Mutating a nanobody against ribosomal protein eL22

The target is large ribosomal subunit protein eL22, from Opisthokonta.

Target sequence: MAVKPVSTPKAAKRVFKIDCSLPLGDSIFDMDNFQQYIASRIKVNGKTANLGEDIVVEADGDFLNVTTTIAFSKRYLKYLTKKFLKKNNFRDYMRVSATGSYTYTIKYFDLEGGDEEFEGEEEEN

Starting nanobody (VHH), with each chain numbered sequentially: EVQLVESGGGVVQPGGSLRLSCVASRITRRLRLVAWYRQTPGNQRDWLATIDIDEWTRYADSVKGRFTVSRDNAKNTVYLQMNSLRPEDTALYYCRDILRDYWGQGTLVTVSS

Modelled complex:
């Protein structure tokens, strides 16, 4: 009788979603690159590249879906997504916002926002 | 009112080249994340290429290898070099500051004999 190997405890099935529609619609973002990054960086039992059937990372249109049957935190997904943005030099333009109980959305922001208010219609000389 | 201003459009023979330029109308507007698009009558604008302040670039498959986006940060200018032009490249070409969603009025490129 084989002793069951050490394994990660099962949890309720969850689907975590990352809405990438904005950067994909503007063609800044490569979904395949993002999918590969997330799939390769999720650790299971302390090891990367160890997803088995417990975690499935798939693109579905403009969303990256992470389907889990083991304990997995939404915040861990945010962390990995932020690291992807940093690796690709997007951190100055994009942030990861929670937009649902199991959903993040990638949104833009502009660190140089101060220079856009130079529109006086006014005066001249 | 801040606008982007495209220039460099014109009439060119098939196989020819053009270089488009994009500048902000106010010199204090740093162009950080800029994309080029084109539009033909009756169609939505098609994305062509994107460049950021650090010269990271991406291209649509339809133009990869023929078009090159570049920038000169000292002049706050972004360029689109278009080579091996084909009649189907005939369109109005726009640049867009993605972060601020500013567009120019466009510059017309016509590829015909």
């Amino acid at each position: 009788m084989a002793v069951k190997p050490v394994s990660t405890p099962k949890a309720a099935k969850r689907v975590f979603k990352i809405d990438c529609s904005l950067p994909l619609g503007d063609s800044i973002f490569d979904m395949d690159n993002f999918q590969q990054y997330i799939a390769s960086r999720i650790k299971v039992n302390g090891k990367t590249a160890n997803l088995g059937e417990d975690i499935v990372v798939e693109a579905d249109g403009d969303f990256l879906n992470v389907t889990t049957t083991i304990a997995f935190s939404k915040r861990y997904l945010k962390y990995l997504t932020k690291k992807f943005l940093k690796k690709n030099n997007f951190r100055d333009y994009m942030r990861v916002s929670a937009t649902g109980s199991y959903t993040y959305t990638i949104k833009y922001f502009d660190l140089e926002g101060g220079d856009e208010e130079f529109e006086g219609e006014e005066e001249e000389n | 009112e801040v606008q982007l201003v495209e220039s460099g459009g014109g009439v060119v023979q098939p196989g020819g080249s053009l270089r488009l330029s994009c500048v902000a109308s106010r010199i204090t507007r740093r162009l950080r994340l800029v994309a080029w698009y084109r539009q033909t009558p009756g169609n939505q604008r098609d994305w062509l290429a994107t460049i950021d302040i650090d010269e990271w670039t991406r291209y649509a498959d339809s133009v990869k290898g023929r078009f090159t986006v570049s920038r000169d940060n000292a002049k706050n200018t972004v360029y689109l070099q278009m080579n091996s032009l084909r009649p189907e490249d005939t369109a109005l070409y726009y640049c867009r500051d993605i972060l601020r969603d500013y567009w120019g009025q466009g510059t017309l490129v016509t590829v015909s004999s």

The structures and binding effects that follow, however plausible, are computed and have not been measured.

In the first trial, the binder mutations R29I and R58S together are predicted to weaken binding. In the parent, here the starting design, R29 of CDR1 hydrogen bonds to the backbone of target D115, while R58 of CDR2 lies against target I28 and hydrogen bonds to its backbone. Isoleucine has no side-chain donor and serine has little of arginine's reach, so either change could remove an anchor. The variant cannot be placed reliably on the target, and the loss cannot be assigned to one mutation. Neither is kept.

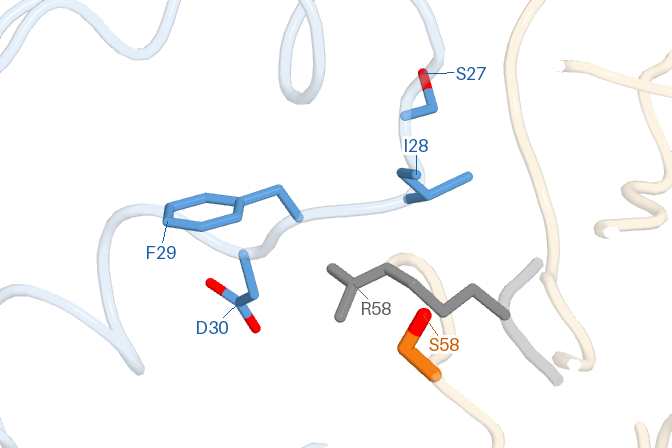
The R58S site near target S27, I28, F29 and D30, with the old side chain in gray, the new one in orange and target residues in blue. Dashes in these pictures mark polar contacts in a single prediction; a bond that most other predictions lack is treated as absent in the text.

With L99Y, the predicted hold of the binder on the target loosens. L99, in CDR3, rests against target Y93, Y108 and D110. A tyrosine might seem a natural partner for the aromatic rings, but it is longer and more rigid than leucine, and the variant has no dependable bound structure. The site may suit a compact aliphatic group better, and the parent retains L99.

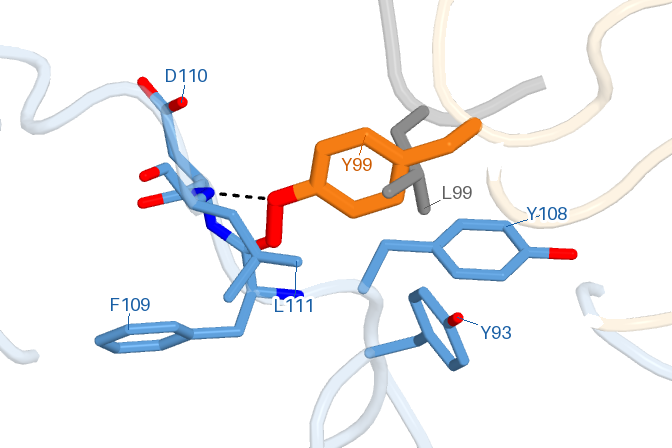
L99Y with target Y93, Y108, F109, D110 and L111.

The next trial places W56H in CDR2, and predicted binding rises relative to the parent. The tryptophan makes no consistent contact, whereas the smaller, more polar histidine settles against target N89. Nearby, the backbone of binder I53 gains a hydrogen bond to target Y93, although binder D54 now lies close to the like charge of target D92. Histidine probably lets the loop sit more snugly against this polar surface, enough to outweigh the repulsion. The W56H variant becomes the parent.

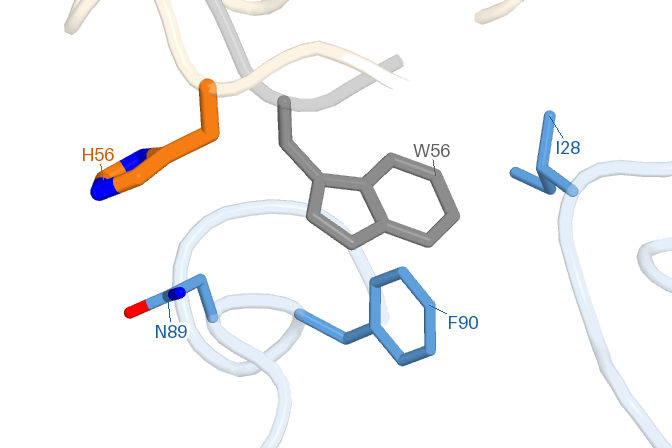
W56H with target I28, N89 and F90.

H56L, at the same position, is predicted to weaken binding. The parent's histidine touches target N89, but with leucine the arrangement of the complex becomes uncertain. Since both tryptophan and leucine fare worse than histidine, a small polar ring seems a better neighbor for the asparagine amide than a more hydrophobic side chain. H56 stays.

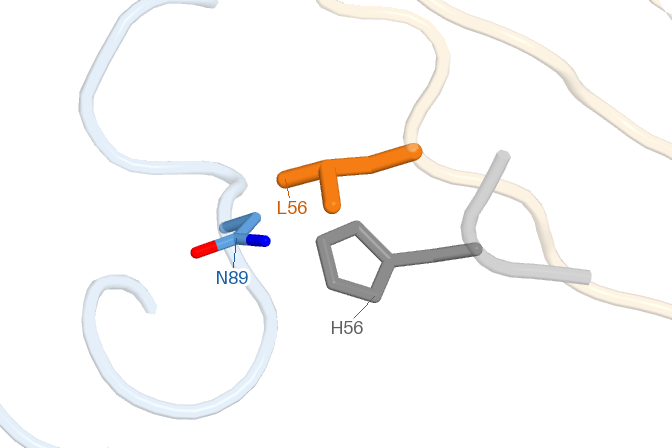
H56L beside target N89.

With R32P in CDR1, the binder's modelled grip slackens. In the current parent, R32 lies against target Y93, a common partnership between arginine and an aromatic ring. Proline removes both the long side chain and its charge, and it also restricts the loop backbone. Any of these could matter, but the variant has no well-defined position on the target from which to judge. The mutation is discarded.

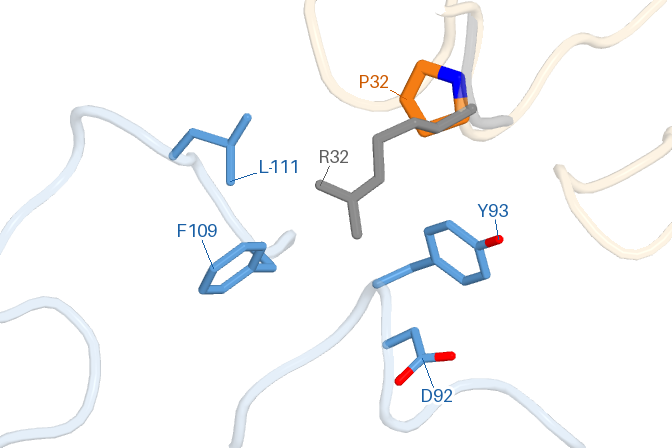
R32P, superimposed on the parent complex, with target D92, Y93, F109 and L111.

R32L and I98L are then made together, and predicted binding falls far below that of the parent. Binder R32 contacts target Y93, and I98, in CDR3, contacts target Y108. Leucine can pack against aromatic rings in principle, yet no reliable complex emerges. The pair removes a positive charge near an acidic stretch of the target and reshapes a hydrophobic contact, and this trial alone cannot separate those effects. The parent is unchanged.

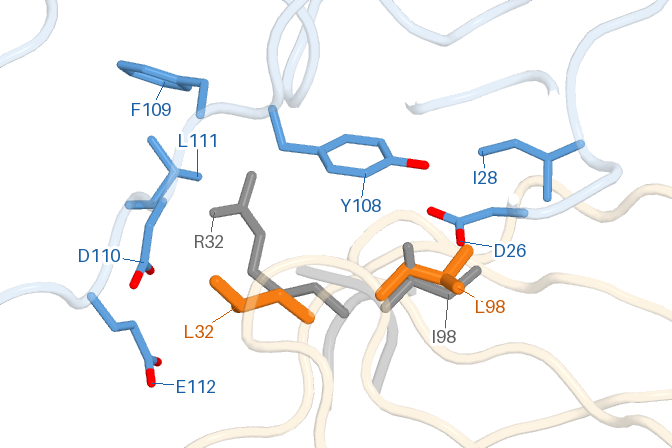
R32L and I98L with target D26, I28, Y108 and residues F109 to E112.

I98L alone is predicted to weaken binding. The contact with target Y108 gives way to an uncertain binding mode, even though leucine and isoleucine have the same atoms and differ only in where they branch. The fit at position 98 therefore appears to depend on shape as well as hydrophobicity. The loss is smaller than that of the double mutant, which suggests that R32L carries a cost of its own. I98 is retained.

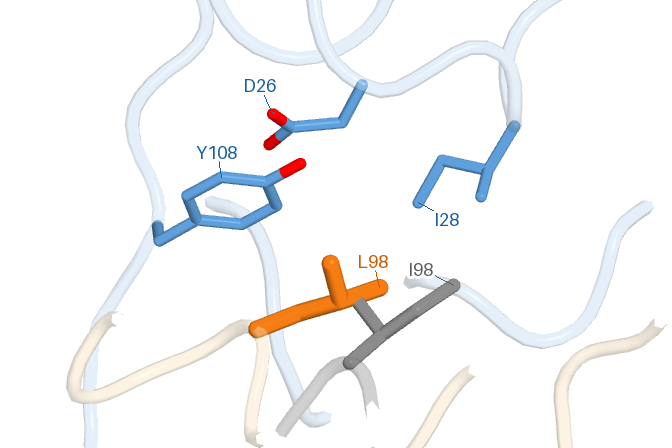
I98L with target D26, I28 and Y108.

With D54Y and R58K, both in CDR2, the predicted hold on the target tightens. Binder D54 sits uncomfortably near target D92, and tyrosine replaces that meeting of negative charges with a hydrogen bond to the same aspartate. At position 58, the parent's arginine hydrogen bonds to the backbone of target S27 and touches I28, while the lysine lies against target F90. Target Y93 also changes hydrogen-bond partners, from the backbone of binder I53 to binder D52. Relief of repulsion is an appealing explanation, but neither mutation is tested alone, so the gain belongs to the pair. Both join W56H in the new parent.

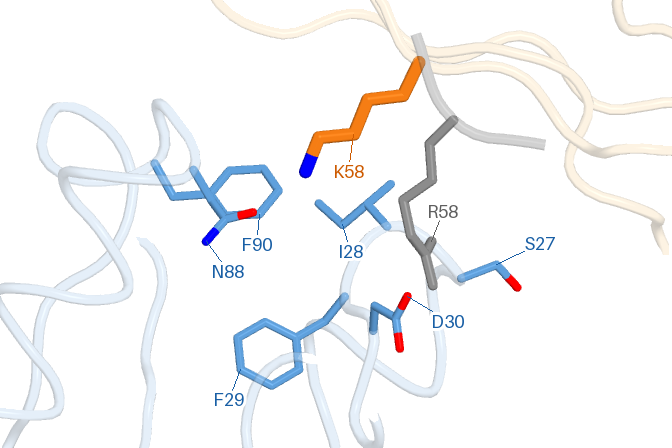
The R58K site with target S27, I28, F29, D30, N88 and F90.

I98F on the binder sends predicted binding well below the parent's. Isoleucine touches target Y108, and phenylalanine keeps that contact while also reaching target D26 and I28. The broader contact does not explain the loss. One possibility is that the ring crowds the site or shields the D26 carboxylate from water. A side chain that touches more of the target does not necessarily fit better, and this one is rejected.

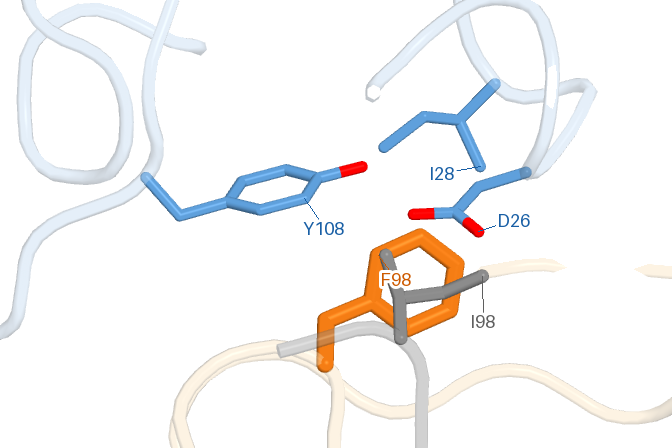
I98F with target D26, I28 and Y108.

R32H is predicted to weaken binding greatly. In this parent, R32 both lies against target Y93 and forms a salt bridge with target D110. Histidine still meets Y93 and also touches target L111, but the salt bridge disappears and the binder shifts on the target. Histidine is shorter than arginine and mostly uncharged at neutral pH. Taken with the proline and leucine variants, the result suggests that position 32 needs reach and positive charge, so the arginine stays.

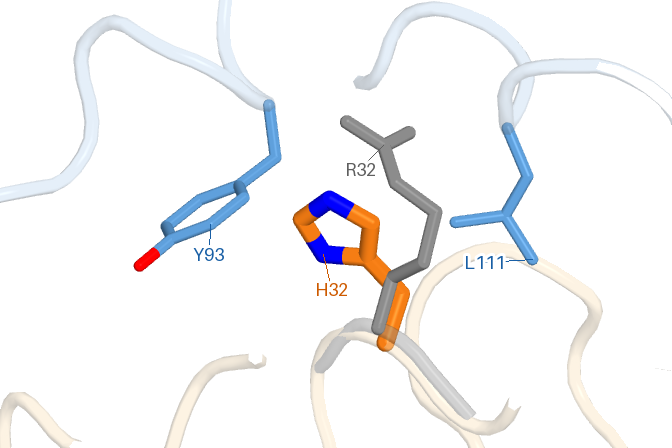
R32H with target Y93 and L111, the parent superimposed on the variant complex.

With R29M and H56M, the computed hold loosens sharply. Binder R29 forms a salt bridge with target D110 in the parent, whereas M29 finds no lasting partner. M56 only grazes target N89, against which the histidine rests. The binder also moves: its R32 leaves target Y93 and pairs with target E112, its D52 loses the hydrogen bond to Y93, and its I98 comes against target D26. The new contacts apparently do not make up for the old ones. Either methionine could be responsible, and neither is carried forward.

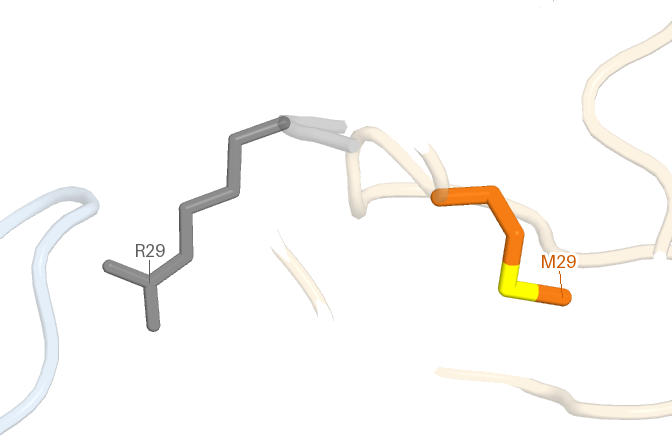
The R29M site, with the parent superimposed on the variant complex and no target residue near enough to be drawn.

L33M, in CDR1, brings a large drop in predicted binding relative to the parent. Both leucine and methionine lie against target Y93, so the contacts offer no explanation. The unbranched, more flexible methionine may fill the space less well, or pay more to be held in one conformation. The parent keeps L33.

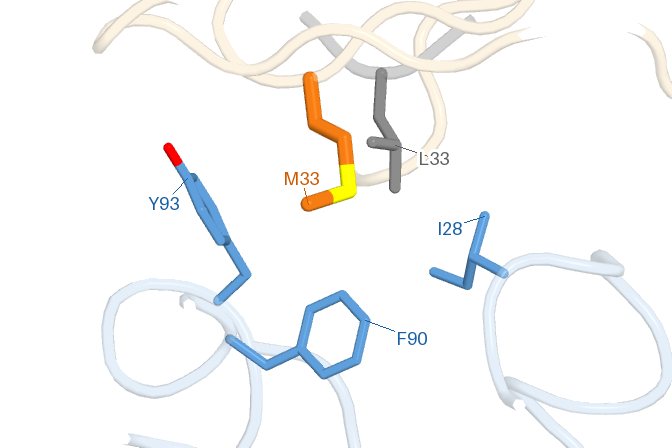
L33M with target I28, F90 and Y93.

I98W is predicted to weaken binding severely. Where isoleucine sits against target Y108, tryptophan introduces a much bulkier ring system, and the variant finds no convincing placement. Crowding could account for this result and for phenylalanine, but hardly for leucine. A close match to the shape of isoleucine is the simpler inference from all three, and I98 remains.

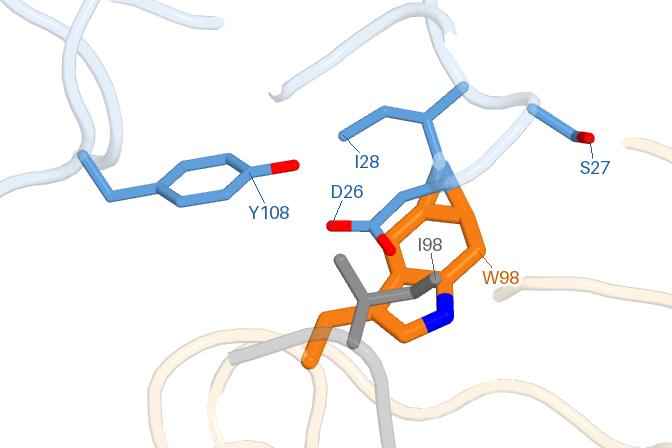
I98W with target D26, S27, I28 and Y108.

With R29F, the binder's expected hold becomes much looser. Phenylalanine cannot reproduce the salt bridge from R29 to target D110, and the bound structure is left in doubt. Position 29 is changed on its own here, so the loss can be assigned to it. The neighboring target segment is rich in aspartate and glutamate, which probably favors a cation over a hydrophobic group. The earlier pairs containing R29I and R29M agree with that reading. R29 is kept.

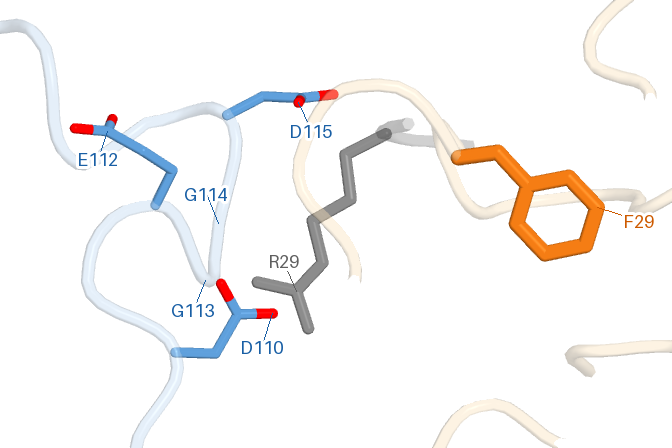
R29F, superimposed on the parent complex, with target D110, E112, G113, G114 and D115.

R96K, in CDR3, lifts predicted binding far above that of the parent. Arginine and lysine each form a salt bridge with target D26, so the charge pair is preserved and the new contacts appear elsewhere. Binder I98 now touches D26, binder R32 lies against target E112, and binder K58 hydrogen bonds to the backbone of target N88. Lysine's compact ammonium group may satisfy D26 while letting the surrounding loops seat more closely than the broad guanidinium group allows. R96K is added to the parent.

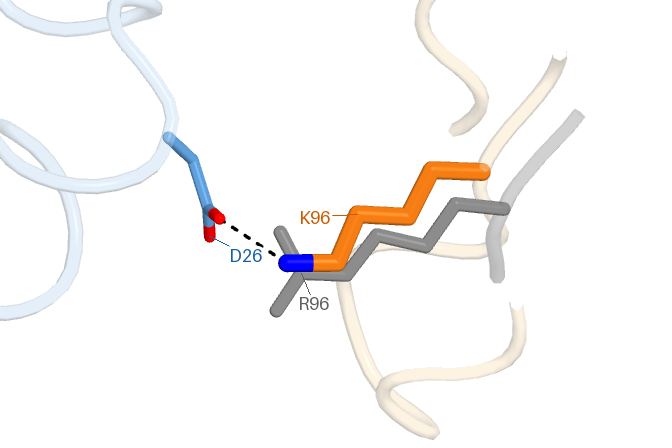
R96K beside target D26.

I98K is predicted to weaken binding by a large margin. Isoleucine contacts target D26 and Y108, while lysine forms a salt bridge with D26 and gives up Y108. Binder L33, Y54 and K58 gain contacts with target Y108, N89 and S27, respectively. In exchange, binder R32 no longer rests against target E112, H56 leaves target N89, and framework residue Y37 loses its hydrogen bond to the backbone of target D26. Because binder K96 already pairs with D26, another cation may add little while sacrificing the fit that isoleucine seems to provide. The mutation is not kept.

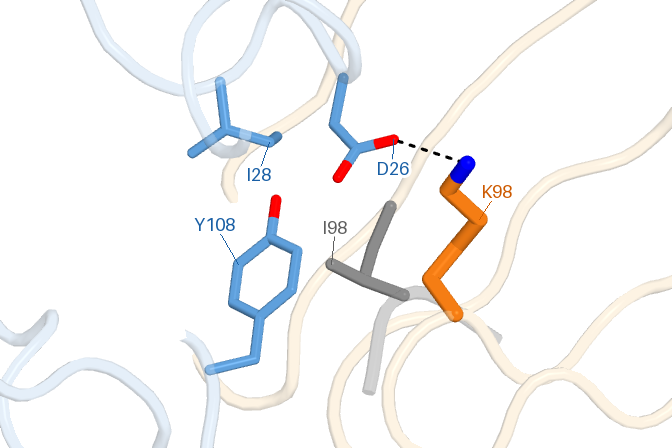
I98K with target D26, I28 and Y108.

The best design overall carries D54Y, W56H, R58K and R96K. It is predicted to bind far better than the starting nanobody, and its interface is modelled with confidence.

Final sequence: EVQLVESGGGVVQPGGSLRLSCVASRITRRLRLVAWYRQTPGNQRDWLATIDIYEHTKYADSVKGRFTVSRDNAKNTVYLQMNSLRPEDTALYYCKDILRDYWGQGTLVTVSS

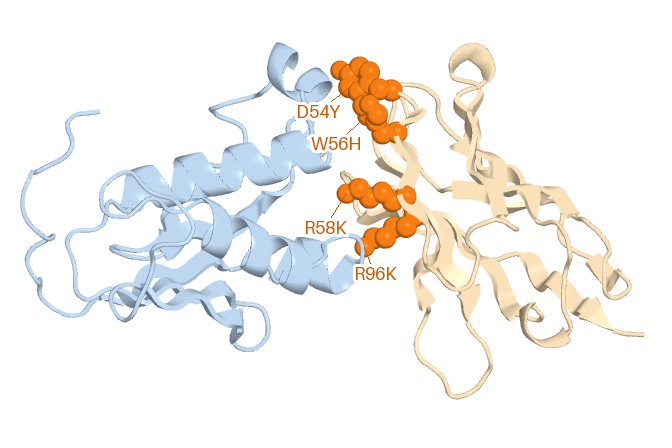
The final complex, with the target in pale blue, the binder in pale orange and the side chains that differ from the start as orange spheres.

Against this target, the predictions favor a binder with well-fitted aliphatic side chains at the aromatic residues and positive charges at the acidic ones. Binder L33 and L99 meet target Y93, and I98 and L99 meet target Y108. Arginines at binder positions 29, 30 and 32 engage target D110 and E112, although position 30 is never varied. Target D26 is best served by lysine at position 96, with framework Y37 bonding to its backbone and framework W47 resting against neighboring target S27. In CDR2, the favored arrangement is polar: D52 bonds to target Y93, H56 lies against target N89, and Y54 and K58, tested only as a pair, bond to target D92 and the backbone of N88.

The predictions disfavor removing the charge at binder position 29 or 32, placing a more hydrophobic residue at 56, and introducing aromatic rings at 98 or 99. An acid facing target D92 is probably best avoided as well. Even the conservative L33M and I98L are unfavorable, as is lysine at 98 despite its salt bridge, so these hydrophobic positions appear to need their particular shapes.